Client: The target is an archaeal MoaD/ThiS family protein.

Target sequence: MKVRIEFYATLREKYGKSIEVECDSTLRGAFMAAAEKLGKDFLKEVFDERGNFRDDRIITVNGRNIKDEMIEKLSENARIAVFPPVAGG

Starting antibody Fv, numbered sequentially along each chain: VH: QVQLQESGPGLVKPSETLSLTCTVSGFSVSSYSNHWVRQAPGKGLEWLGVIDRSGRTTYNTPFTSRLTISVDTSKNQFSLKLSSVTAADTAVYYCARESYLVIDHWGQGTLVTVSS VL: EIVLTQSPDFQSVTPKEKVTITCRASQSVTILLHWYQQKPDQSPKLLIKHAKTLDSGIPSRFSGSGSGTDFTLTINSLEAEDAATYYCQQDYTDLYTFGQGTKLEIK

Modelled complex:
């Protein structure tokens, strides 16, 4: 399926405004597809050292923060937003 | 269904070139990165190299002077040539597909014996 | 080159036991560490991708954990058909590497 990943603040300078990726309907899979296009170091922006989604920054799916909702599957044309760490990130 | 199948001679003489072909089905060979991996009898897995979607190759360091990986999009195939073989090149050779930063499908493997 | 070192090399195990296999990378591979199962005379089969995600059709008794340099494959209740050699593999760098393998046998 096709989804869009949007980058905000300092991440826009690093990765551009957005990319579209083909993925397996999971958020984890969307980030793997993004790393294939952006470089493997991108994974450090979205995964912590334990392999979980980072909780020190905002990541949303269709405007909803992943901390507040369990995202089971992405929808076609889902919009994923990634922000840098708060206040000095 | 995604399938990969190796083919080629099972016996190769020392100093000659080992040549194998992987025929893929269920996907276009040009849409994924495709790998060769080998396993000597009783030994572990050894990565040989990859050809990516743009046709760029990367080879494992010991093989850079002897290994060529190529693709034939019209036949939906990719190939391995390993020159100047010795008995140390006797192994089961696997082709494999990479999707989303992981090798997710393997061929059944083909044994190549290097012997006089 | 990133070296992956598995532990143990070999383990004889009883069905229904919990089995733990480790893989240590010589430098960080982030979560780009995968686990394969290989039964005698068969090709490798993907078990765990990206450190902890089960591949489709893999039984839930298998799990993966870790990131960076230290990774673990766990079989929570060993079945007889799990007797095999297990490999970790990294694709963080352009030079892909495998661990040396861990052979599990049934007592």
């Amino acid at each position: 399926m096709k989804v869009r990943i949007e980058f905000y603040a300092t991440l826009r300078e690093k990765y551009g405004k957005s990319i579209e990726v083909e993925c397996d309907s999971t958020l984890r899979g969307a980030f793997m597809a993004a790393a294939e296009k952006l470089g493997k170091d991108f994974l450090k922006e979205v995964f912590d050292e334990r392999g979980n989604f980072r909780d020190d920054r905002i990541i949303t799916v269709n405007g909803r923060n992943i901390k507040d909702e369990m995202i089971e599957k992405l929808s076609e044309n889902a919009r994923i937003a990634v922000f840098p760490p708060v206040a000095g990130g | 269904q995604v399938q990969l199948q190796e083919s080629g001679p099972g016996l190769v003489k020392p100093s000659e070139t080992l040549s194998l072909t992987c025929t893929v089905s269920g996907f276009s060979v040009s849409s994924y990165s495709n790998h060769w991996v080998r396993q000597a009898p009783g030994k572990g897995l050894e990565w040989l190299g990859v050809i990516d979607r743009s046709g760029r190759t990367t080879y494992n360091t010991p093989f850079t002077s002897r290994l060529t990986i190529s693709v034939d999009t019209s036949k939906n195939q990719f190939s391995l040539k390993l020159s100047s073989v010795t008995a140390a090149d006797t192994a089961v050779y696997y082709c494999a597909r990479e999707s989303y930063l992981v090798i997710d499908h393997w061929g059944q493997g083909t044994l190549v014996t290097v012997s006089s | 080159e990133i070296v992956l070192t598995q532990s143990p090399d070999f383990q004889s195990v009883t069905p229904k036991e919990k089995v733990t296999i480790t893989c240590r990378a010589s430098q960080s591979v982030t979560i780009l560490l995968h686990w394969y199962q290989q039964k005698p005379d068969q090709s490798p089969k993907l078990l765990i991708k990206h450190a902890k995600t089960l591949d489709s059709g893999i039984p839930s008794r298998f799990s993966g954990s870790g990131s960076g340099t230290d990774f673990t494959l766990t079989i929570n209740s060993l079945e007889a058909e799990d007797a095999a050699t297990y490999y970790c593999q990294q694709d963080y760098t352009d030079l892909y590497t495998f661990g040396q393998g861990t052979k599990l046998e049934i007592k």

Consultant: The structures and binding changes are all computed predictions, not measurements.

Client: What does light-chain L32E do?

Consultant: Predicted affinity is far lower. Leu32 in CDR-L1 rests against the target's Lys40 and Leu43, and with glutamate there is no reliable binding pose. Burying a charge against those hydrocarbon surfaces probably costs more than any attraction to the lysine repays.

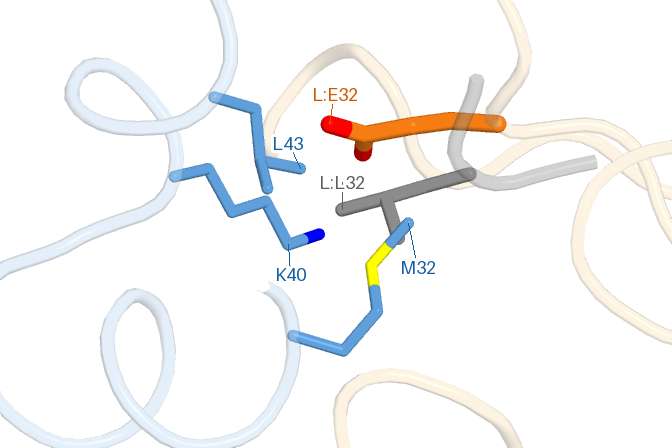
Light-chain L32E, with the old side chain gray, the new one orange, and target Met32, Lys40 and Leu43 blue. Here and below, any dashes link polar atoms that lie close in one sampled model; the text counts only contacts that most of the models share.

Client: And light-chain Y92N?

Consultant: Predicted affinity is about the same, so the starting design remains our template. Tyr92 in CDR-L3 hydrogen-bonds to target Asp41, whereas asparagine only grazes target Lys40. That bond seems to contribute little.

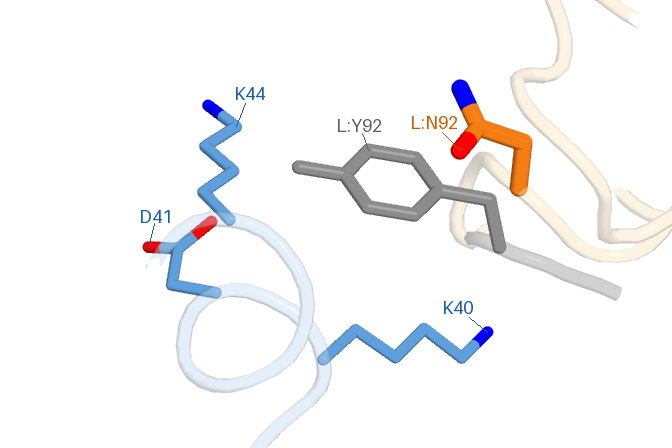
Light-chain Y92N near target Lys40, Asp41 and Lys44.

Client: How about light-chain H50D/K52S?

Consultant: This mutant is expected to be a much weaker binder. In CDR-L2, His50 makes a backbone hydrogen bond to target Arg28 and touches Met32, while Lys52 lies against Arg28 and hydrogen-bonds to target Asn52. The mutant cannot be placed with confidence, and neither change can be blamed alone.

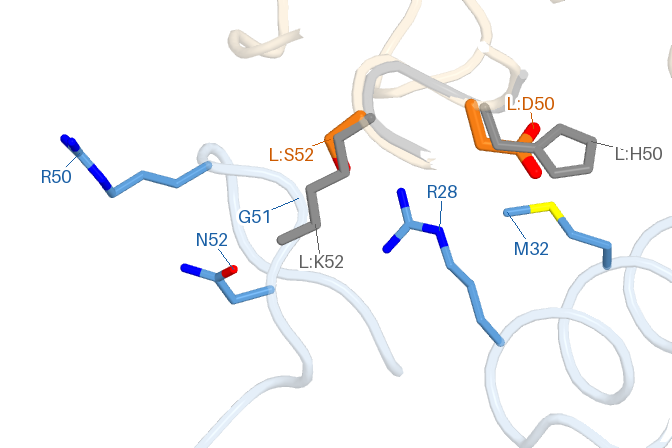
Light-chain H50D/K52S laid onto the template's pose, near target Arg28, Met32 and Asn52.

Client: What if heavy-chain L101Q is paired with light-chain L32K?

Consultant: Predicted affinity is much lower. Heavy-chain Leu101 in CDR-H3 contacts target Ala35 and Glu36, and light-chain Leu32 contacts target Lys40 and Leu43. With both leucines made polar, no dependable pose emerges. The new lysine may also repel Lys40, though the two effects aren't separated.

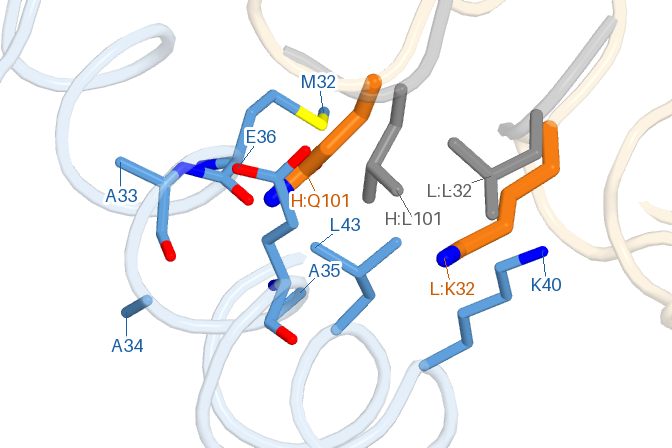
Heavy-chain L101Q and light-chain L32K laid onto the template's pose, near target Ala35, Glu36, Lys40 and Leu43.

Client: What happens with light-chain T30I?

Consultant: Predicted affinity is higher, and this becomes the template. Both threonine and isoleucine at this CDR-L1 position lean on target Lys44. Lysine has a long hydrocarbon stem beneath its charge, which the larger, nonpolar isoleucine probably covers better.

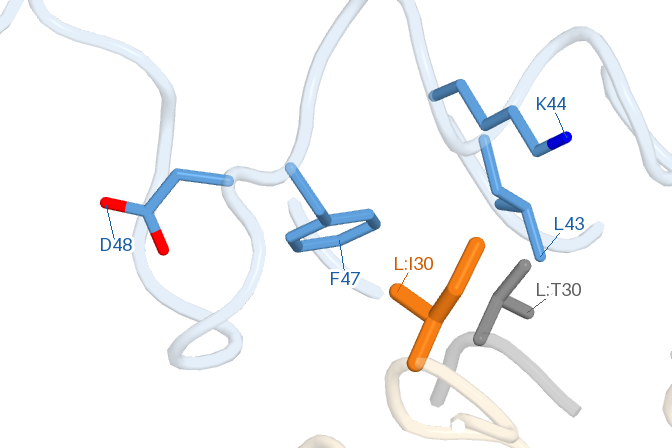
Light-chain T30I near target Leu43, Lys44, Phe47 and Asp48.

Client: And light-chain L32W/K52Y?

Consultant: Expect a far weaker binder. In the template, Leu32 fits against target Lys40 and Leu43, and Lys52 against target Arg28; the mutant has no convincing pose. Tryptophan may be too bulky for the leucine's space, but the tyrosine could contribute too.

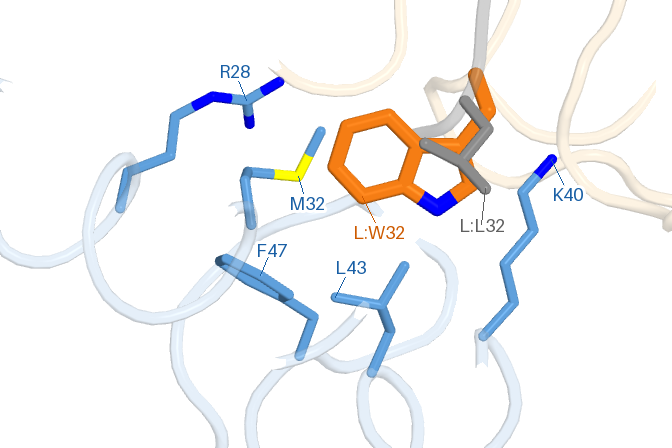
Light-chain L32W near target Met32, Lys40, Leu43 and Phe47.

Client: How does light-chain D91E fare?

Consultant: Predicted affinity hardly moves, so Asp91 stays. Glutamate retains this CDR-L3 position's backbone hydrogen bond to target Lys40 and adds a salt bridge with it. The cost of taking both charges away from water may cancel the gain.

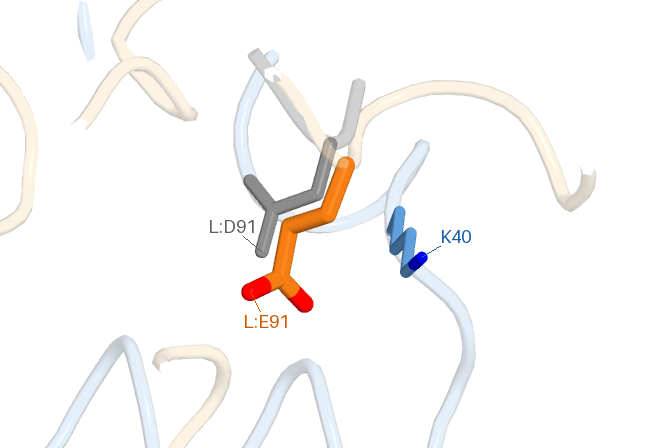
Light-chain D91E beside target Lys40.

Client: What about light-chain I31Q?

Consultant: It is expected to be a weaker binder. Ile31 in CDR-L1 touches target Met32, Phe47 and Gly51, and glutamine keeps only Phe47. Light-chain Ile30 also loses target Lys44, while His50 and Lys52 lose contacts with target Arg28. A polar amide seems a poor match for this largely nonpolar patch.

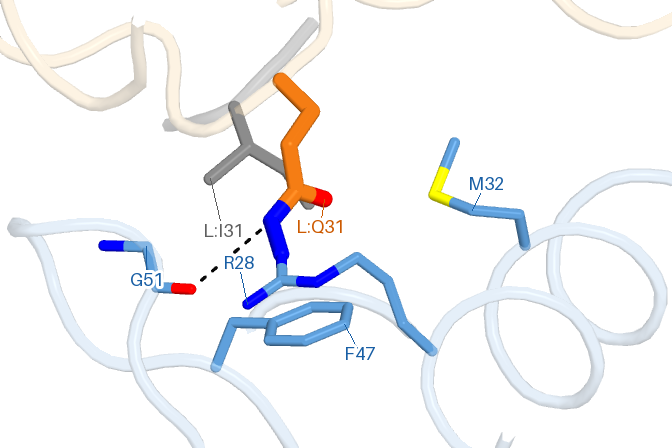
Light-chain I31Q near target Arg28, Met32, Phe47 and Gly51.

Client: And light-chain Y92D/Y96D?

Consultant: Predicted affinity is far lower. In this template both CDR-L3 tyrosines only brush target Lys40, with Tyr92 also skimming Asp41 and Lys44, yet the mutant has no reliable pose. Such faint contacts don't explain the loss. Two more negative charges in an already acidic loop might disturb its shape.

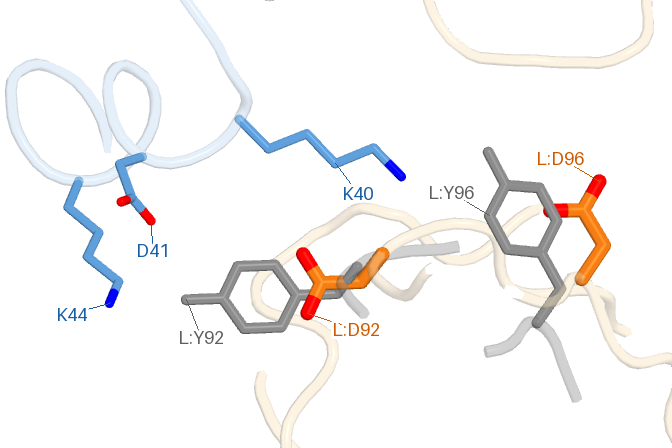
Light-chain Y92D/Y96D near target Lys40, Asp41 and Lys44.

Client: What does light-chain L32Y give?

Consultant: A much weaker binder is expected. Leucine sits against target Lys40 and Leu43, whereas tyrosine leaves the complex without a trustworthy pose. Taken with the glutamate result, this suggests that the site needs both modest size and nonpolar character.

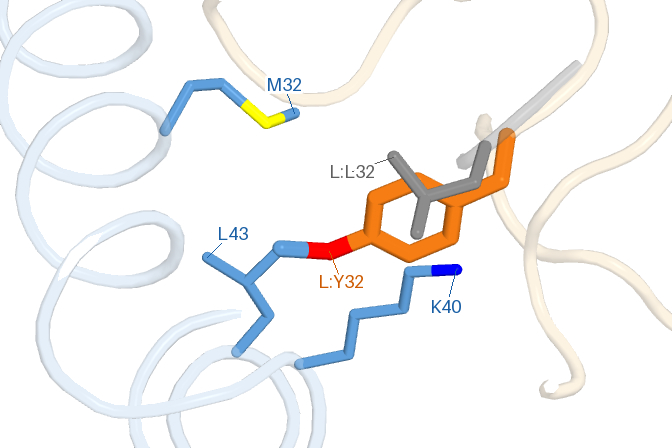
Light-chain L32Y near target Met32, Lys40 and Leu43.

Client: And light-chain I31P?

Consultant: Predicted affinity is essentially unchanged, and Ile31 stays. Proline keeps target Phe47 and exchanges Met32 and Gly51 for Leu43. Light-chain Ile30 shifts from target Lys44 to Glu49, Arg50 and Gly51, while heavy-chain Tyr100 and Leu101 lose contacts with target Glu22 and Ala35, respectively. Gains and losses appear to balance.

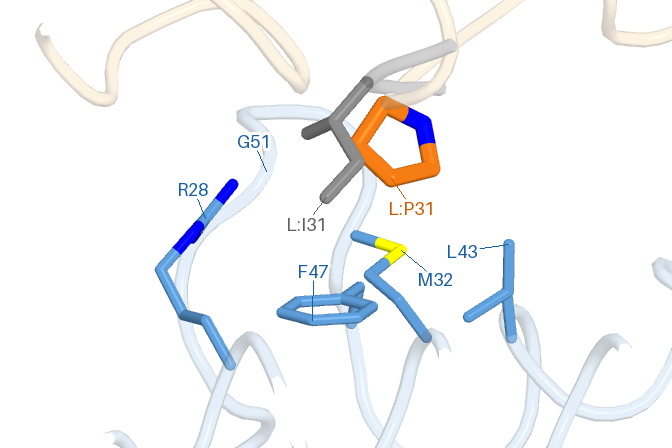
Light-chain I31P near target Met32, Leu43, Phe47 and Gly51.

Client: How about light-chain A51L?

Consultant: Predicted affinity is far higher, making this the new template. Ala51 in CDR-L2 scarcely reaches target Arg28. Leucine extends to target Arg50, and neighbouring light-chain Lys52 gains contact with target Gly51. The longer side chain probably fills empty space beside this target loop.

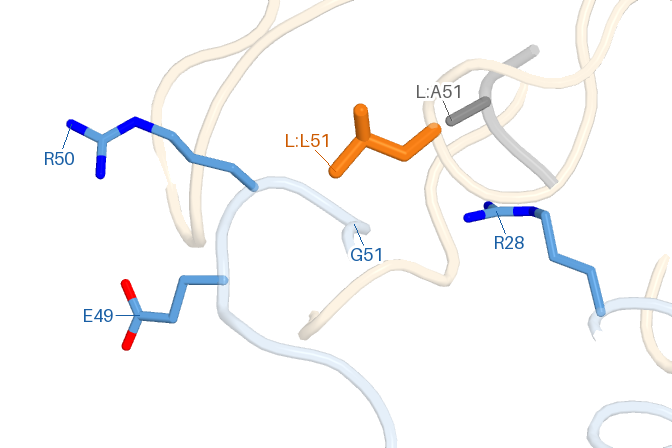
Light-chain A51L near target Arg28, Glu49, Arg50 and Gly51.

Client: What does light-chain D91N do?

Consultant: It is expected to bind about as well, so the template stands. Asparagine keeps the backbone hydrogen bond to target Lys40. With aspartate, glutamate and asparagine all comparable, side-chain charge seems unimportant here.

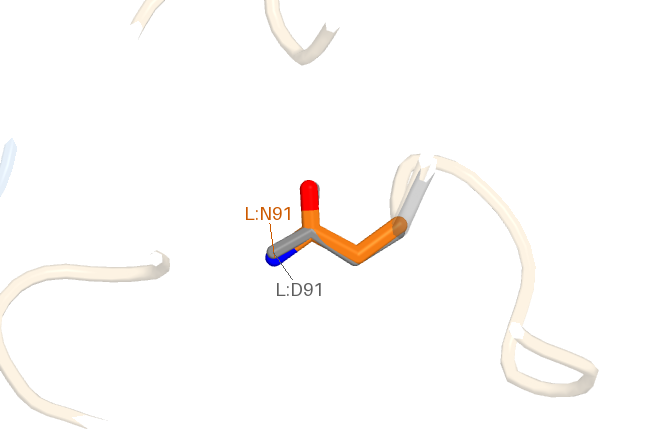
Light-chain D91N, with no target residue close enough to be drawn.

Client: And light-chain L51F/T53Q?

Consultant: Predicted affinity is much lower. Phenylalanine contacts target Gly51 instead of Arg50, and glutamine gives up Thr53's hydrogen bond to target Arg28, merely grazing Asp24. Light-chain His50 loses its bond to Arg28 and Lys52 its contact with Gly51, although Tyr92 gains a bond to target Lys44. Either larger side chain, or both, may unseat CDR-L2.

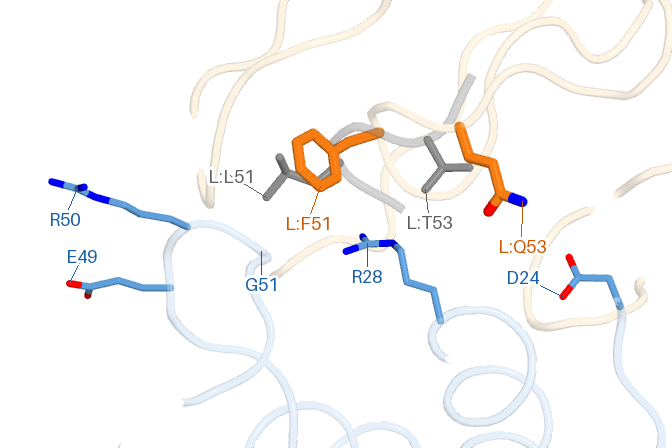
Light-chain L51F/T53Q near target Asp24, Arg28, Arg50 and Gly51.

Client: What about light-chain Y92E?

Consultant: This is expected to be a weaker binder. Here Tyr92 rests on target Lys40 and hydrogen-bonds to Asp41, while glutamate hardly reaches Lys40. Light-chain Thr93 and Asp94 pick up bonds to Lys40, but Leu51 and Lys52 lose target Arg50 and Gly51. Since asparagine is tolerated, a negative charge near Asp41 is a likelier cause than the missing ring.

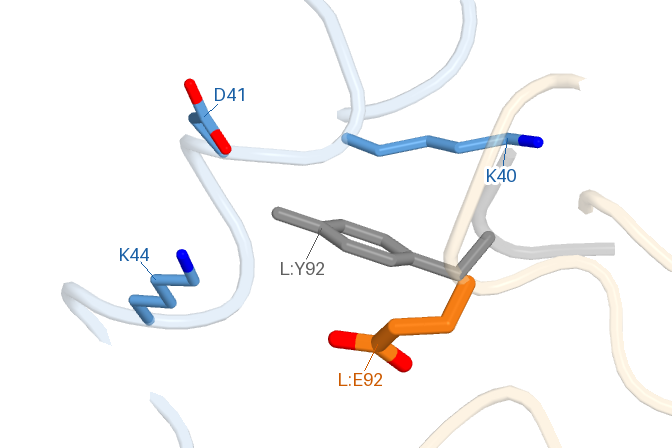
Light-chain Y92E near target Lys40, Asp41 and Lys44.

Client: How does light-chain I30F/K52N fare?

Consultant: Predicted affinity is higher, and both changes enter the template. Where Ile30 touches only target Lys44, phenylalanine also reaches Leu43, Phe47, Asp48 and Glu49. Lys52 contacts target Gly51 and Asn52 but holds a positive charge near Arg28; asparagine instead hydrogen-bonds to Arg28 and the backbone of Arg50. Heavy-chain Tyr100 gains target Asp24 and Gly29, while a few contacts elsewhere lapse. Broader packing and relief of repulsion could both help, but neither change is isolated.

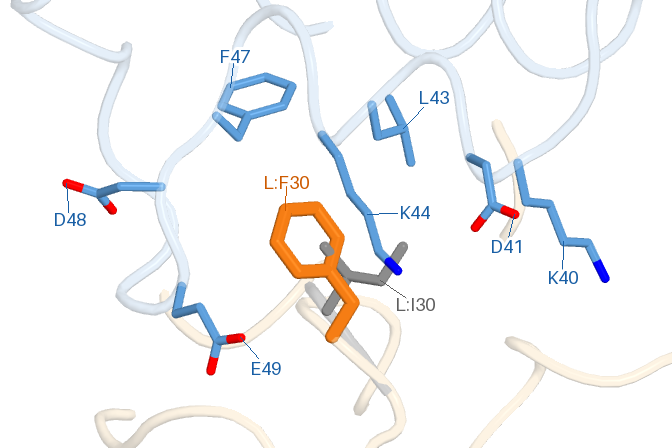
Light-chain I30F near target Leu43, Lys44, Phe47, Asp48 and Glu49.

Client: And heavy-chain Y100F?

Consultant: Predicted affinity is similar, so Tyr100 stays in CDR-H3. Phenylalanine retains target Cys23, Ala33 and the backbone hydrogen bond to Glu36, but loses Asp24, Gly29 and Met32. Heavy-chain Arg53's salt bridge to Glu36 also goes. The hydroxyl appears dispensable as long as the ring remains.

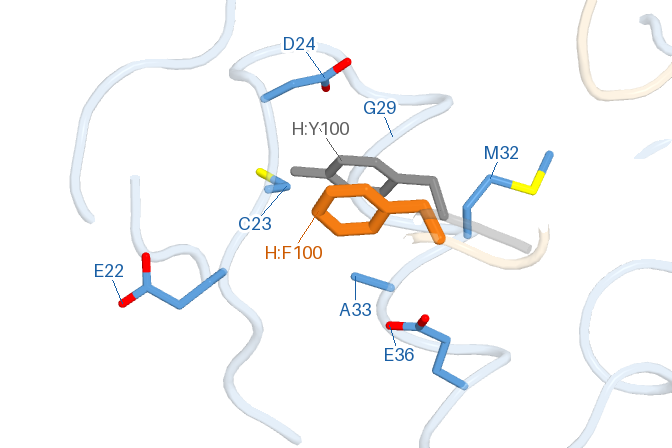
Heavy-chain Y100F near target Cys23, Asp24, Ala33 and Glu36.

Client: What does light-chain N52M do?

Consultant: It is expected to be a comparable binder, and the template keeps asparagine. Methionine trades the hydrogen bonds to target Arg28 and Arg50 for packing against Arg28 and Gly51. Heavy-chain Tyr100 moves its bond from target Asp24 to Glu22, and heavy-chain Arg53 loses its salt bridge. Either uncharged side chain seems an acceptable neighbour for Arg28.

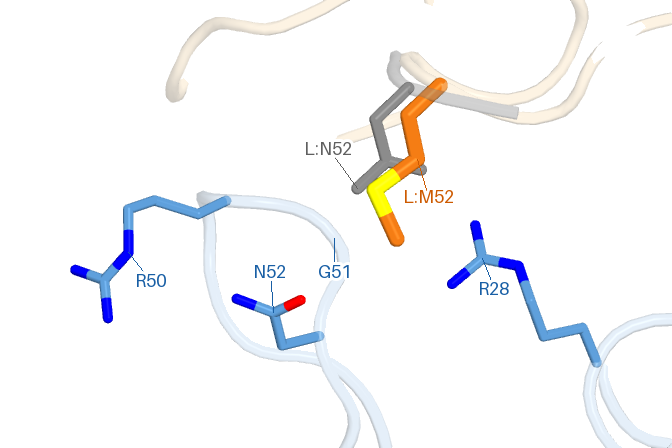
Light-chain N52M near target Arg28, Arg50, Gly51 and Asn52.

Client: Which design ranks highest overall?

Consultant: The one carrying light-chain T30F/A51L/K52N relative to the start. Its predicted affinity is far higher than the starting design's, and its interface is modelled with confidence.

Its sequence: VH: QVQLQESGPGLVKPSETLSLTCTVSGFSVSSYSNHWVRQAPGKGLEWLGVIDRSGRTTYNTPFTSRLTISVDTSKNQFSLKLSSVTAADTAVYYCARESYLVIDHWGQGTLVTVSS VL: EIVLTQSPDFQSVTPKEKVTITCRASQSVFILLHWYQQKPDQSPKLLIKHLNTLDSGIPSRFSGSGSGTDFTLTINSLEAEDAATYYCQQDYTDLYTFGQGTKLEIK

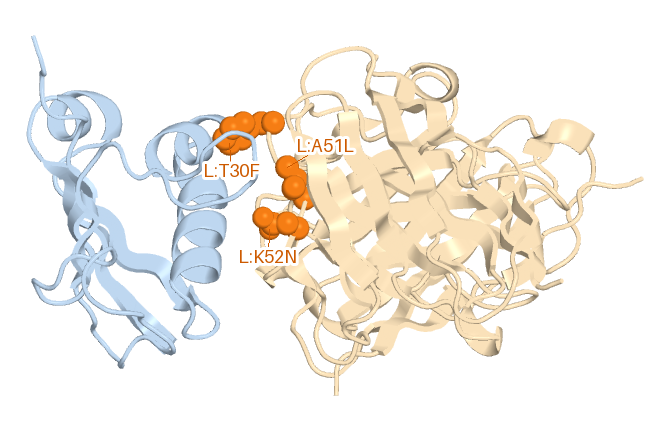
The whole final complex, with the target pale blue, the binder pale orange and the side chains that differ from the start as orange spheres.

Client: So what does this target want from a binder?

Consultant: The predictions favor nonpolar light-chain residues over the target's Lys40, Leu43, Lys44 and Phe47: isoleucine or phenylalanine at 30, isoleucine or proline at 31, and leucine at 32. In CDR-L2 they favor Leu51 against target Arg50, the clearest single gain, alongside His50, Thr53 and an uncharged residue at 52 beside target Arg28. On the heavy chain, tyrosine or phenylalanine at 100 covers target Cys23 and Ala33, with Leu101 against Glu36.

They disfavor charged or aromatic residues at light-chain 32, glutamine at 31 and an acid at 92, as well as the pairs H50D/K52S and L51F/T53Q. Light-chain 91 bonds through its backbone and tolerates similar side chains. Overall, well-fitted nonpolar packing appears to do more for predicted affinity than an extra salt bridge or hydrogen bond.